The target is a topoisomerase DNA-binding C4 zinc finger domain-containing protein from Eubacteriales.

Target sequence: MNEFIREGWQDCDNCGKEYLVRKVKYPITDSAHTINCPYCYAIVGKVPKGTDDYDLLTKEEMLRRQEDYNSRPECPECGKKMVIREGYSKFWGCSNFPTCNGSRKIQE

Starting minibinder: NIQELLKKYFGLDDISLNDFKSFEDFIEYIIKIAEEKIKKMKGKERKEKEKYYKRGIKEIYKEYLRQNEFPQ

The two are predicted to dock like this:
């Protein structure tokens, strides 16, 4: 029987590797299901029916996300990080769009 | 990206987040489209597609959060 997984860094009982658990609340209800170690895919927990689910991340993915986030420019209008968006061509758009309409050209 | 997920899960290539006042309005619209598509289905097919569309909605939601949140 798999225990409920709390948020935060945890060790997989099957492969021993450390992974991060993040709780996410969705605007939809889903059925009960299992969650799996992101390294070895062993079942590490069960999620009851509801709007809560969990995102399980490797250290490598967390580092990749951190590096990506840190490399992104800040919005010239609001200071929030920018994201790649597509109009006629690719550009940096504000992460707070459509509330904020800031943009930047992509420098190559 | 969100446009690719819209096309993959819902076959939608003519709407964007830019068309809505908020992400909440956008996601509610996508949920309604999924409900309309499922309404025409019965039995095992309906259950399978409902699961597929819920996965798509969750993927879109996660991608939005990832783009707008600092990891940690």
């Amino acid at each position: 029987m798999n225990e409920f997984i709390r948020e935060g860094w945890q060790d997989c009982d099957n492969c021993g590797k450390e992974y991060l658990v993040r709780k996410v609340k969705y605007p939809i209800t889903d059925s009960a299901h299992t969650i799996n170690c992101p390294y070895c895919y062993a079942i590490v927990g069960k999620v009851p029916k509801g709007t809560d689910d969990y995102d399980l991340l490797t250290k490598e993915e967390m580092l990749r996300r951190q590096e990506d986030y840190n490399s992104r420019p800040e919005c010239p209008e609001c200071g929030k990080k920018m994201v790649i968006r597509e109009g006629y061509s690719k550009f940096w758009g504000c992460s707070n769009f459509p509330t904020c309409n800031g943009s930047r050209k992509i420098q190559e | 990206n969100i446009q690719e997920l819209l096309k993959k899960y819902f076959g939608l290539d003519d709407i964007s987040l830019n068309d809505f006042k908020s992400f909440e309005d956008f996601i509610e619209y996508i949920i309604k489209i999924a409900e309309e598509k499922i309404k025409k289905m019965k039995g095992k097919e309906r259950k399978e597609k409902e699961k597929y569309y819920k996965r798509g909605i969750k993927e879109i939601y996660k991608e939005y959060l990832r783009q707008n949140e600092f990891p940690q």

All structures and outcomes here are predicted by a model, and none has been checked by experiment.

What does Lys58Val do to a binder whose lysine lies against target Tyr26, Ile28 and Asp30 and forms salt bridges to Asp30 and Asp53? The modelled interface deteriorates sharply, leaving no reliable pose. Valine probably lacks the reach and charge that this acidic patch calls for. The starting design remains the parent, the design on which mutations are made.

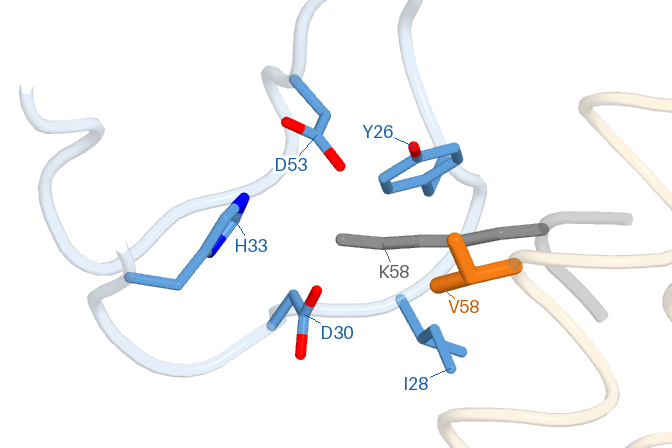
Lys58Val near target Tyr26, Ile28, Asp30 and Asp53, with the old side chain gray, the new one orange and target residues blue. In every panel, a dashed line is a polar contact in that particular model; the text follows the consensus of the predictions, so the two can differ.

Does Glu69Gln matter, at a loop residue that only grazes target Tyr69? The modelled interface holds steady, and the parent stays. Glutamine is just as peripheral, so the charge seems unimportant in this pose.

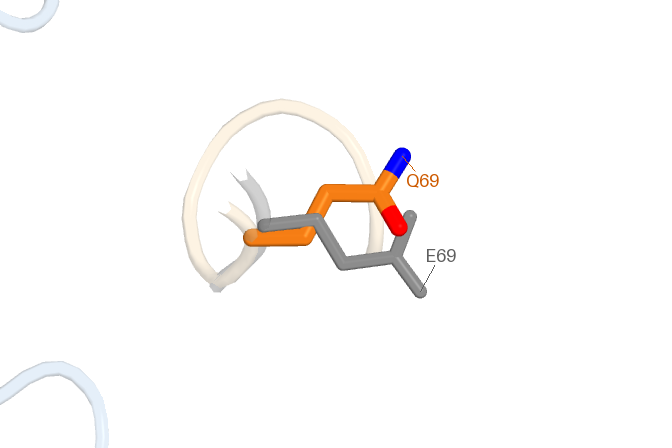
Glu69Gln, with no target residue close enough to draw.

How does Leu17Met/Pro71Val fare, when the leucine brushes target Arg85 and the proline rests on target Arg65? The modelled interface is essentially unchanged, and neither mutation is kept. Met17 finds no lasting contact and Val71 skims target Tyr69, suggesting that the original loop contacts contribute little here.

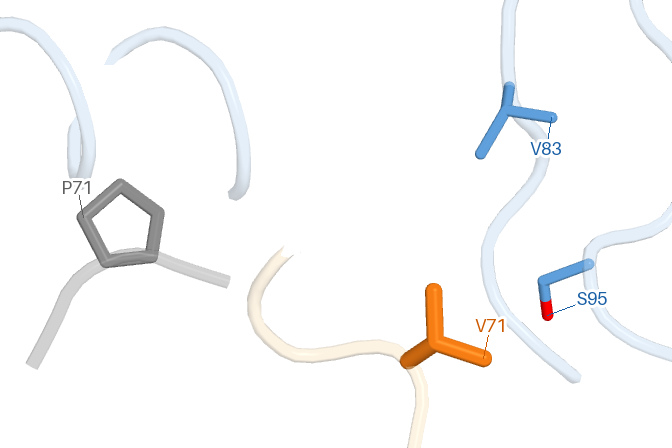
Pro71Val near target Val83 and Ser95, with the old binder laid onto the new pose.

What follows from Lys62Phe, where the helical lysine leans on target Tyr26? The modelled interface deteriorates severely, so the parent stands. No trustworthy pose emerges, but a rigid, uncharged ring may be a poor fit so close to target Asp55.

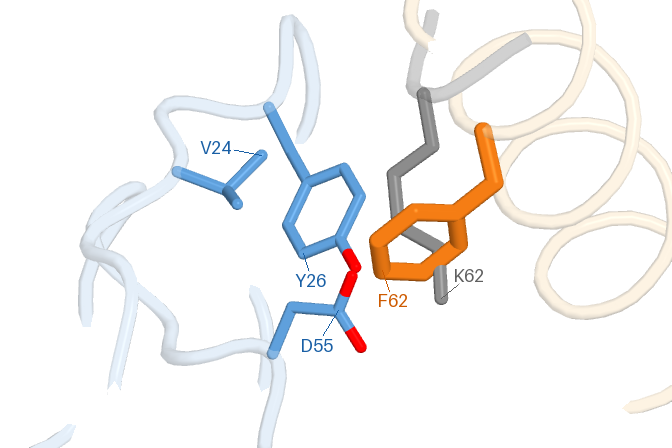
Lys62Phe beside target Val24, Tyr26 and Asp55.

Arg66 lies along target Arg65 and forms a salt bridge with target Asp68, so what does Arg66Tyr bring? The modelled interface improves greatly, making this the new parent. Tyr66 sits against target Arg22, Asp55 and Arg65 and hydrogen-bonds to Asp55. A neutral ring probably suits the flanking arginines better than another positive charge does. Elsewhere, binder Leu17 and Tyr64 engage target Phe97, while Lys62 leaves target Tyr26.

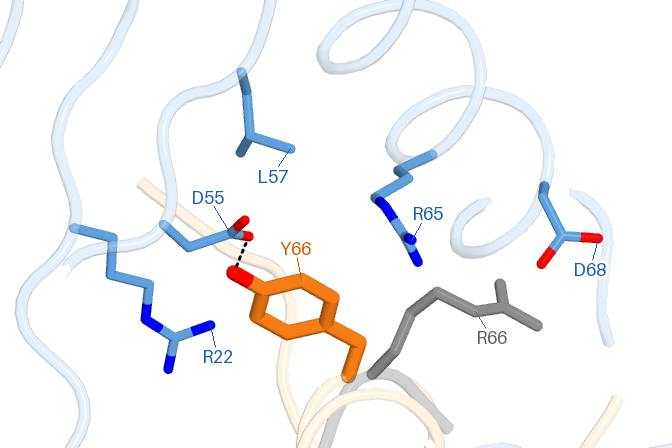
Arg66Tyr among target Arg22, Asp55, Leu57, Arg65 and Asp68.

What about Lys21Ser/Phe70Pro, given that the lysine skims target Pro98 and the phenylalanine covers target Met62, Gln66 and Tyr69? The modelled interface stays level, and the parent is retained. Ser21 remains marginal and Pro70 keeps only Tyr69, though binder Pro71 now meets target Gln66, perhaps offsetting the loss.

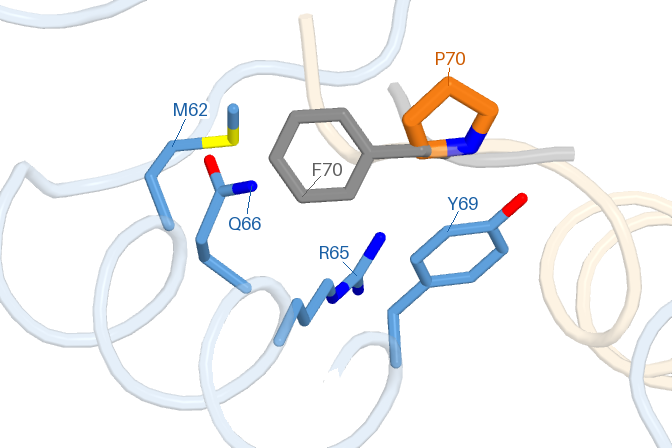
Phe70Pro near target Met62, Arg65, Gln66 and Tyr69.

Lys54 contacts target Ile28 and Asp30 and hydrogen-bonds to the Thr29 backbone, while Tyr66 sits among target Arg22, Asp55 and Arg65. What comes of Lys54Gln/Tyr66Glu? The modelled interface deteriorates drastically, with no dependable pose, and the pair is dropped. Glutamine removes a positive charge near Asp30, and glutamate replaces a ring with a negative charge near Asp55. Either or both could be responsible.

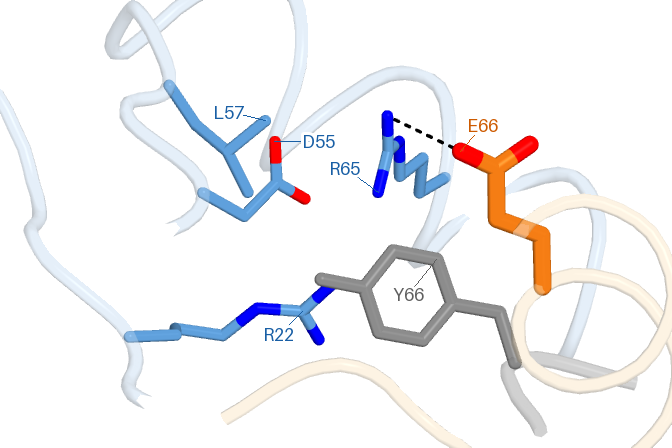
Tyr66Glu with target Arg22, Asp55, Leu57 and Arg65.

What does Phe70Pro do alone, replacing the ring that lies over target Met62, Gln66 and Tyr69? The modelled interface is about as good as before, so the parent stays. Proline again keeps only Tyr69, implying that the ring's wider coverage is dispensable.

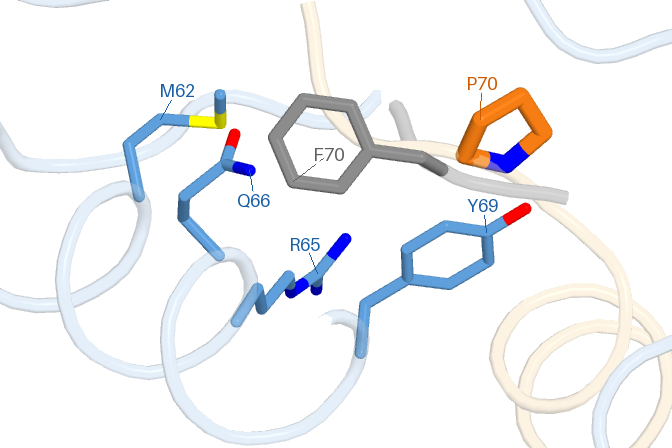
Phe70Pro alongside target Met62, Arg65, Gln66 and Tyr69.

How does Lys21Ser/Tyr64Arg turn out, with the lysine at the edge of target Pro98 and the tyrosine hydrogen-bonded to the backbone of target Phe97? The modelled interface improves, and both mutations enter the parent. Arg64 bonds to the backbone of target Ser95 and Phe97 and lies against Asn96, while Ser21 hardly reaches the target. Arginine's ability to donate hydrogen bonds across a loop is the likelier cause, although this step does not isolate it.

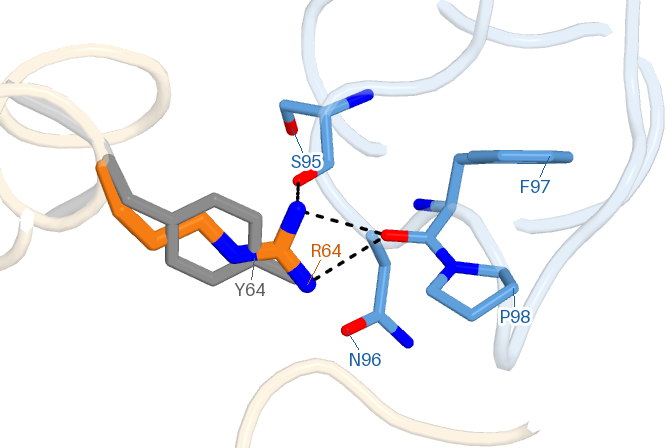
Tyr64Arg at target Ser95, Asn96, Phe97 and Pro98.

What happens with Ser22Pro/Lys58Phe, which alters a serine grazing target Pro98 and Thr99 and the lysine paired with target Asp30 and Asp53? The modelled interface deteriorates badly, no credible pose is found, and the parent stands. As with valine, losing the salt bridges is a plausible cause, but proline could also distort the binder's loop.

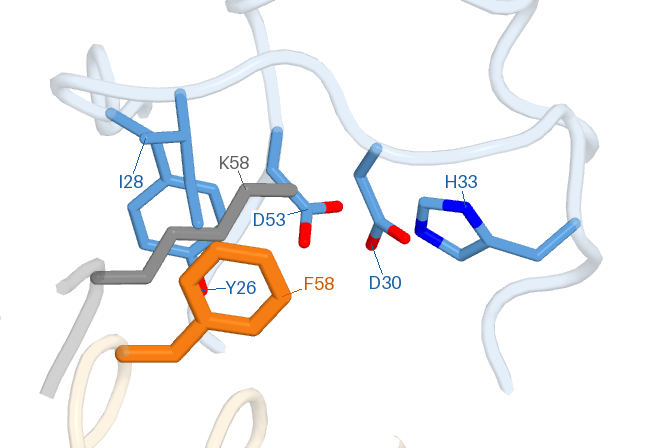
Lys58Phe near target Tyr26, Ile28, Asp30, His33 and Asp53.

Arg64 bonds to the backbone of target Ser95 and Phe97, and Glu69 now forms a salt bridge with target Arg22. What is the effect of Arg64Tyr/Glu69Asp? The modelled interface deteriorates, and both are discarded. Tyr64 keeps only the Phe97 bond, and the shorter Asp69 scarcely reaches Arg22. This fits a preference for arginine at 64, though the two losses cannot be separated.

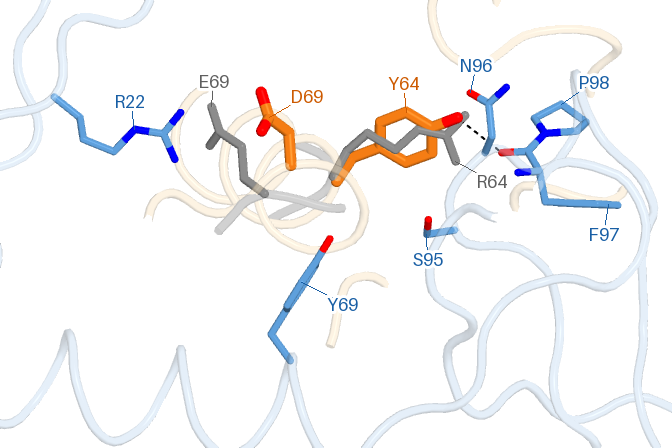
Arg64Tyr/Glu69Asp with target Arg22, Tyr69 and the Ser95 to Pro98 stretch.

Where does Glu69Asn/Phe70Pro lead, starting from a glutamate paired with target Arg22 and a ring against target Gln66 and Tyr69? The modelled interface improves, and this becomes the parent. Asn69 has no lasting contact, but Pro70 keeps the ring's partners and hydrogen-bonds to Arg22 through its backbone. Binder Pro71 gains contact with target Leu57 and a backbone bond to target Gln66, and binder Gln67 reaches target Ser95. The tail seems to settle more snugly. Since Phe70Pro made no difference to an earlier parent, the gain may depend on Asn69 or the intervening mutations.

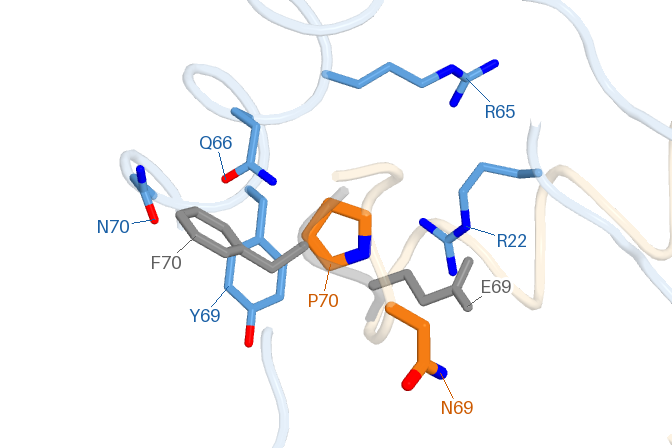
Glu69Asn/Phe70Pro near target Arg22, Arg65, Gln66, Tyr69 and Asn70.

Does Phe20Val/Glu63Asp make a difference, when the ring just brushes target Pro98 and the glutamate forms a salt bridge with target Arg65? The modelled interface hardly shifts, and the parent is kept. Val20 stays marginal and Asp63 loses its partner, so that salt bridge appears expendable.

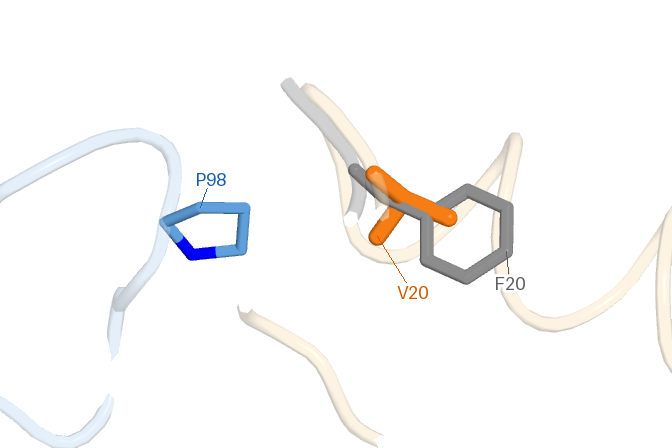
Phe20Val beside target Pro98.

What results from Arg64Met/Gln72Thr, with the arginine holding the target's Ser95 to Phe97 loop and the glutamine hydrogen-bonded to target Gln66? The modelled interface deteriorates, so neither is carried forward. Met64 makes no stable contact, and Thr72 only skims the target. Binder Gln67 also loses target Ser95, and Asn68 loses target Lys80 and Lys81. Methionine cannot replace arginine's hydrogen bonds, which may loosen its neighbors, but threonine could share the blame.

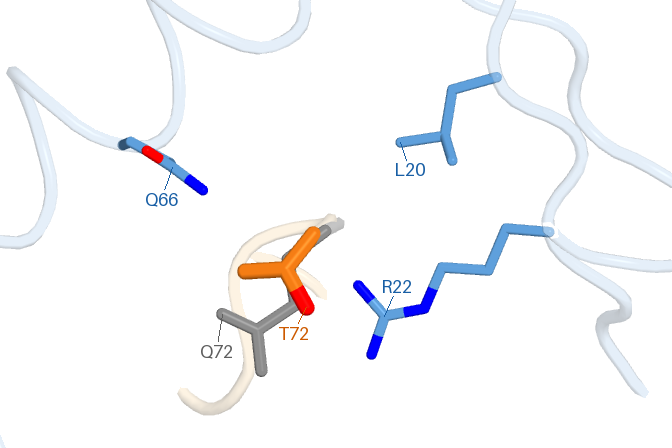
Gln72Thr near target Leu20, Arg22 and Gln66.

Lys58 pairs with target Asp30 and Asp53, while Asn68 touches target Lys80 and hydrogen-bonds to Ser95 and the Lys81 backbone. How does Lys58Glu/Asn68His do? The modelled interface deteriorates steeply, without a reliable pose, and the parent stays. The aspartates probably repel glutamate, in keeping with the other substitutions at 58. Histidine's own effect remains unknown.

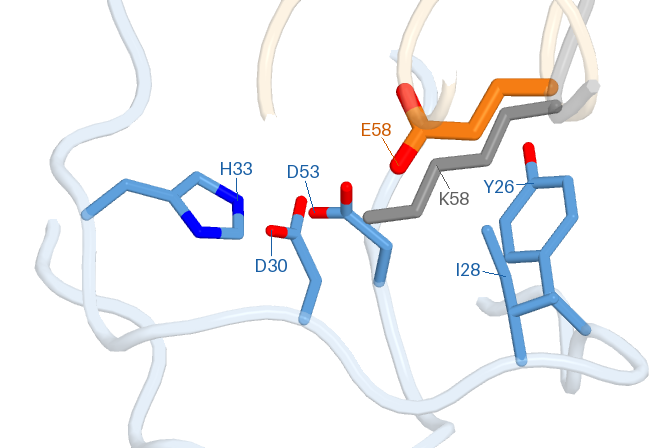
Lys58Glu near target Tyr26, Ile28, Asp30 and Asp53, with the variant laid onto the earlier design's pose.

What does Ile27Leu change, at a helical residue now in only faint contact with target Pro27? The modelled interface is much the same, and the mutation is not kept. Leucine's contact is equally faint, as might be expected of a similar side chain at the rim.

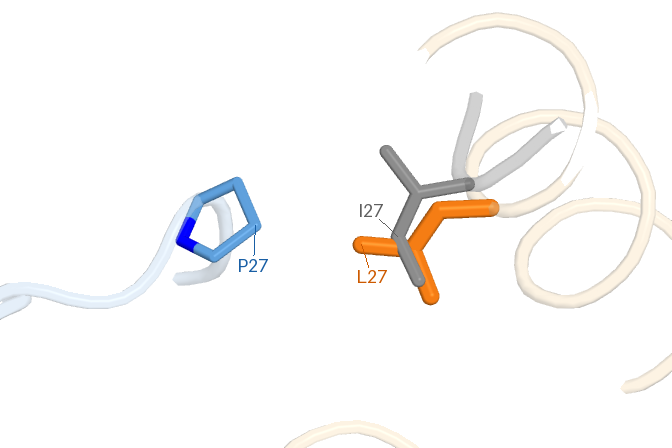
Ile27Leu beside target Pro27.

Asn18 hydrogen-bonds to target Arg85 and touches Phe97, and Tyr61 spans target Val24, Tyr26 and Pro27. What does Asn18Met/Tyr61Leu yield? The modelled interface deteriorates, leaving the parent in place. Met18 keeps Phe97 but loses the hydrogen bond, and Leu61 no longer reaches Val24. Either loss may outweigh a new contact between binder Pro71 and target Met62.

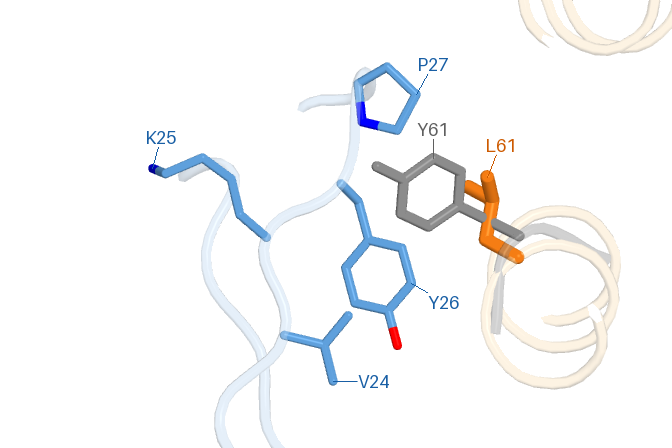
Tyr61Leu against target Val24, Lys25, Tyr26 and Pro27.

The best design carries Lys21Ser/Tyr64Arg/Arg66Tyr/Glu69Asn/Phe70Pro, and its confidently modelled interface improves greatly on that of the starting design.

Final minibinder: NIQELLKKYFGLDDISLNDFSSFEDFIEYIIKIAEEKIKKMKGKERKEKEKYYKRGIKEIYKERLYQNNPPQ

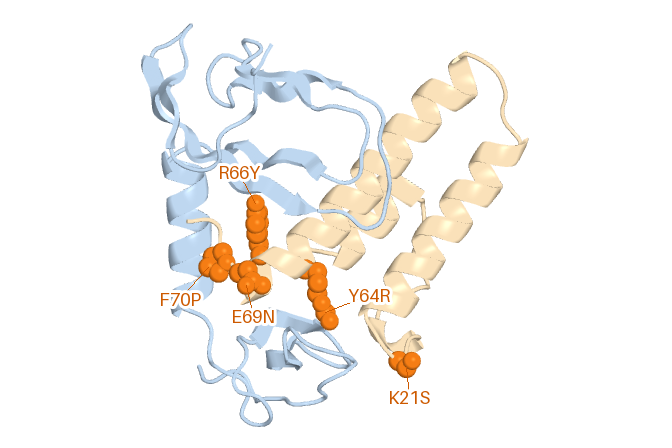
The final complex, with the target pale blue, the binder pale orange and side chains that differ from the start as orange spheres.

The predictions favor a binder whose third helix carries most of the interface. They favor lysine at 58 for target Asp30 and Asp53, lysine at 62, which ends up paired with target Asp55, and tyrosine at 66 between target Arg22, Asp55 and Arg65. On evidence from paired mutations, they also favor arginine at 64 for the backbone of the target's Ser95 to Phe97 loop, and a tail with Asn69 and Pro70. Lys54, Tyr61, Asn18, Asn68 and Gln72 look worth keeping, though none was changed alone. Positions 20, 21, 27 and 63 appear tolerant of the substitutions tried. The main things to avoid are hydrophobic replacements for Lys58 or Lys62, acidic residues facing the target's aspartates at binder positions 58 and 66, and side chains at 64 that give up arginine's hydrogen bonds.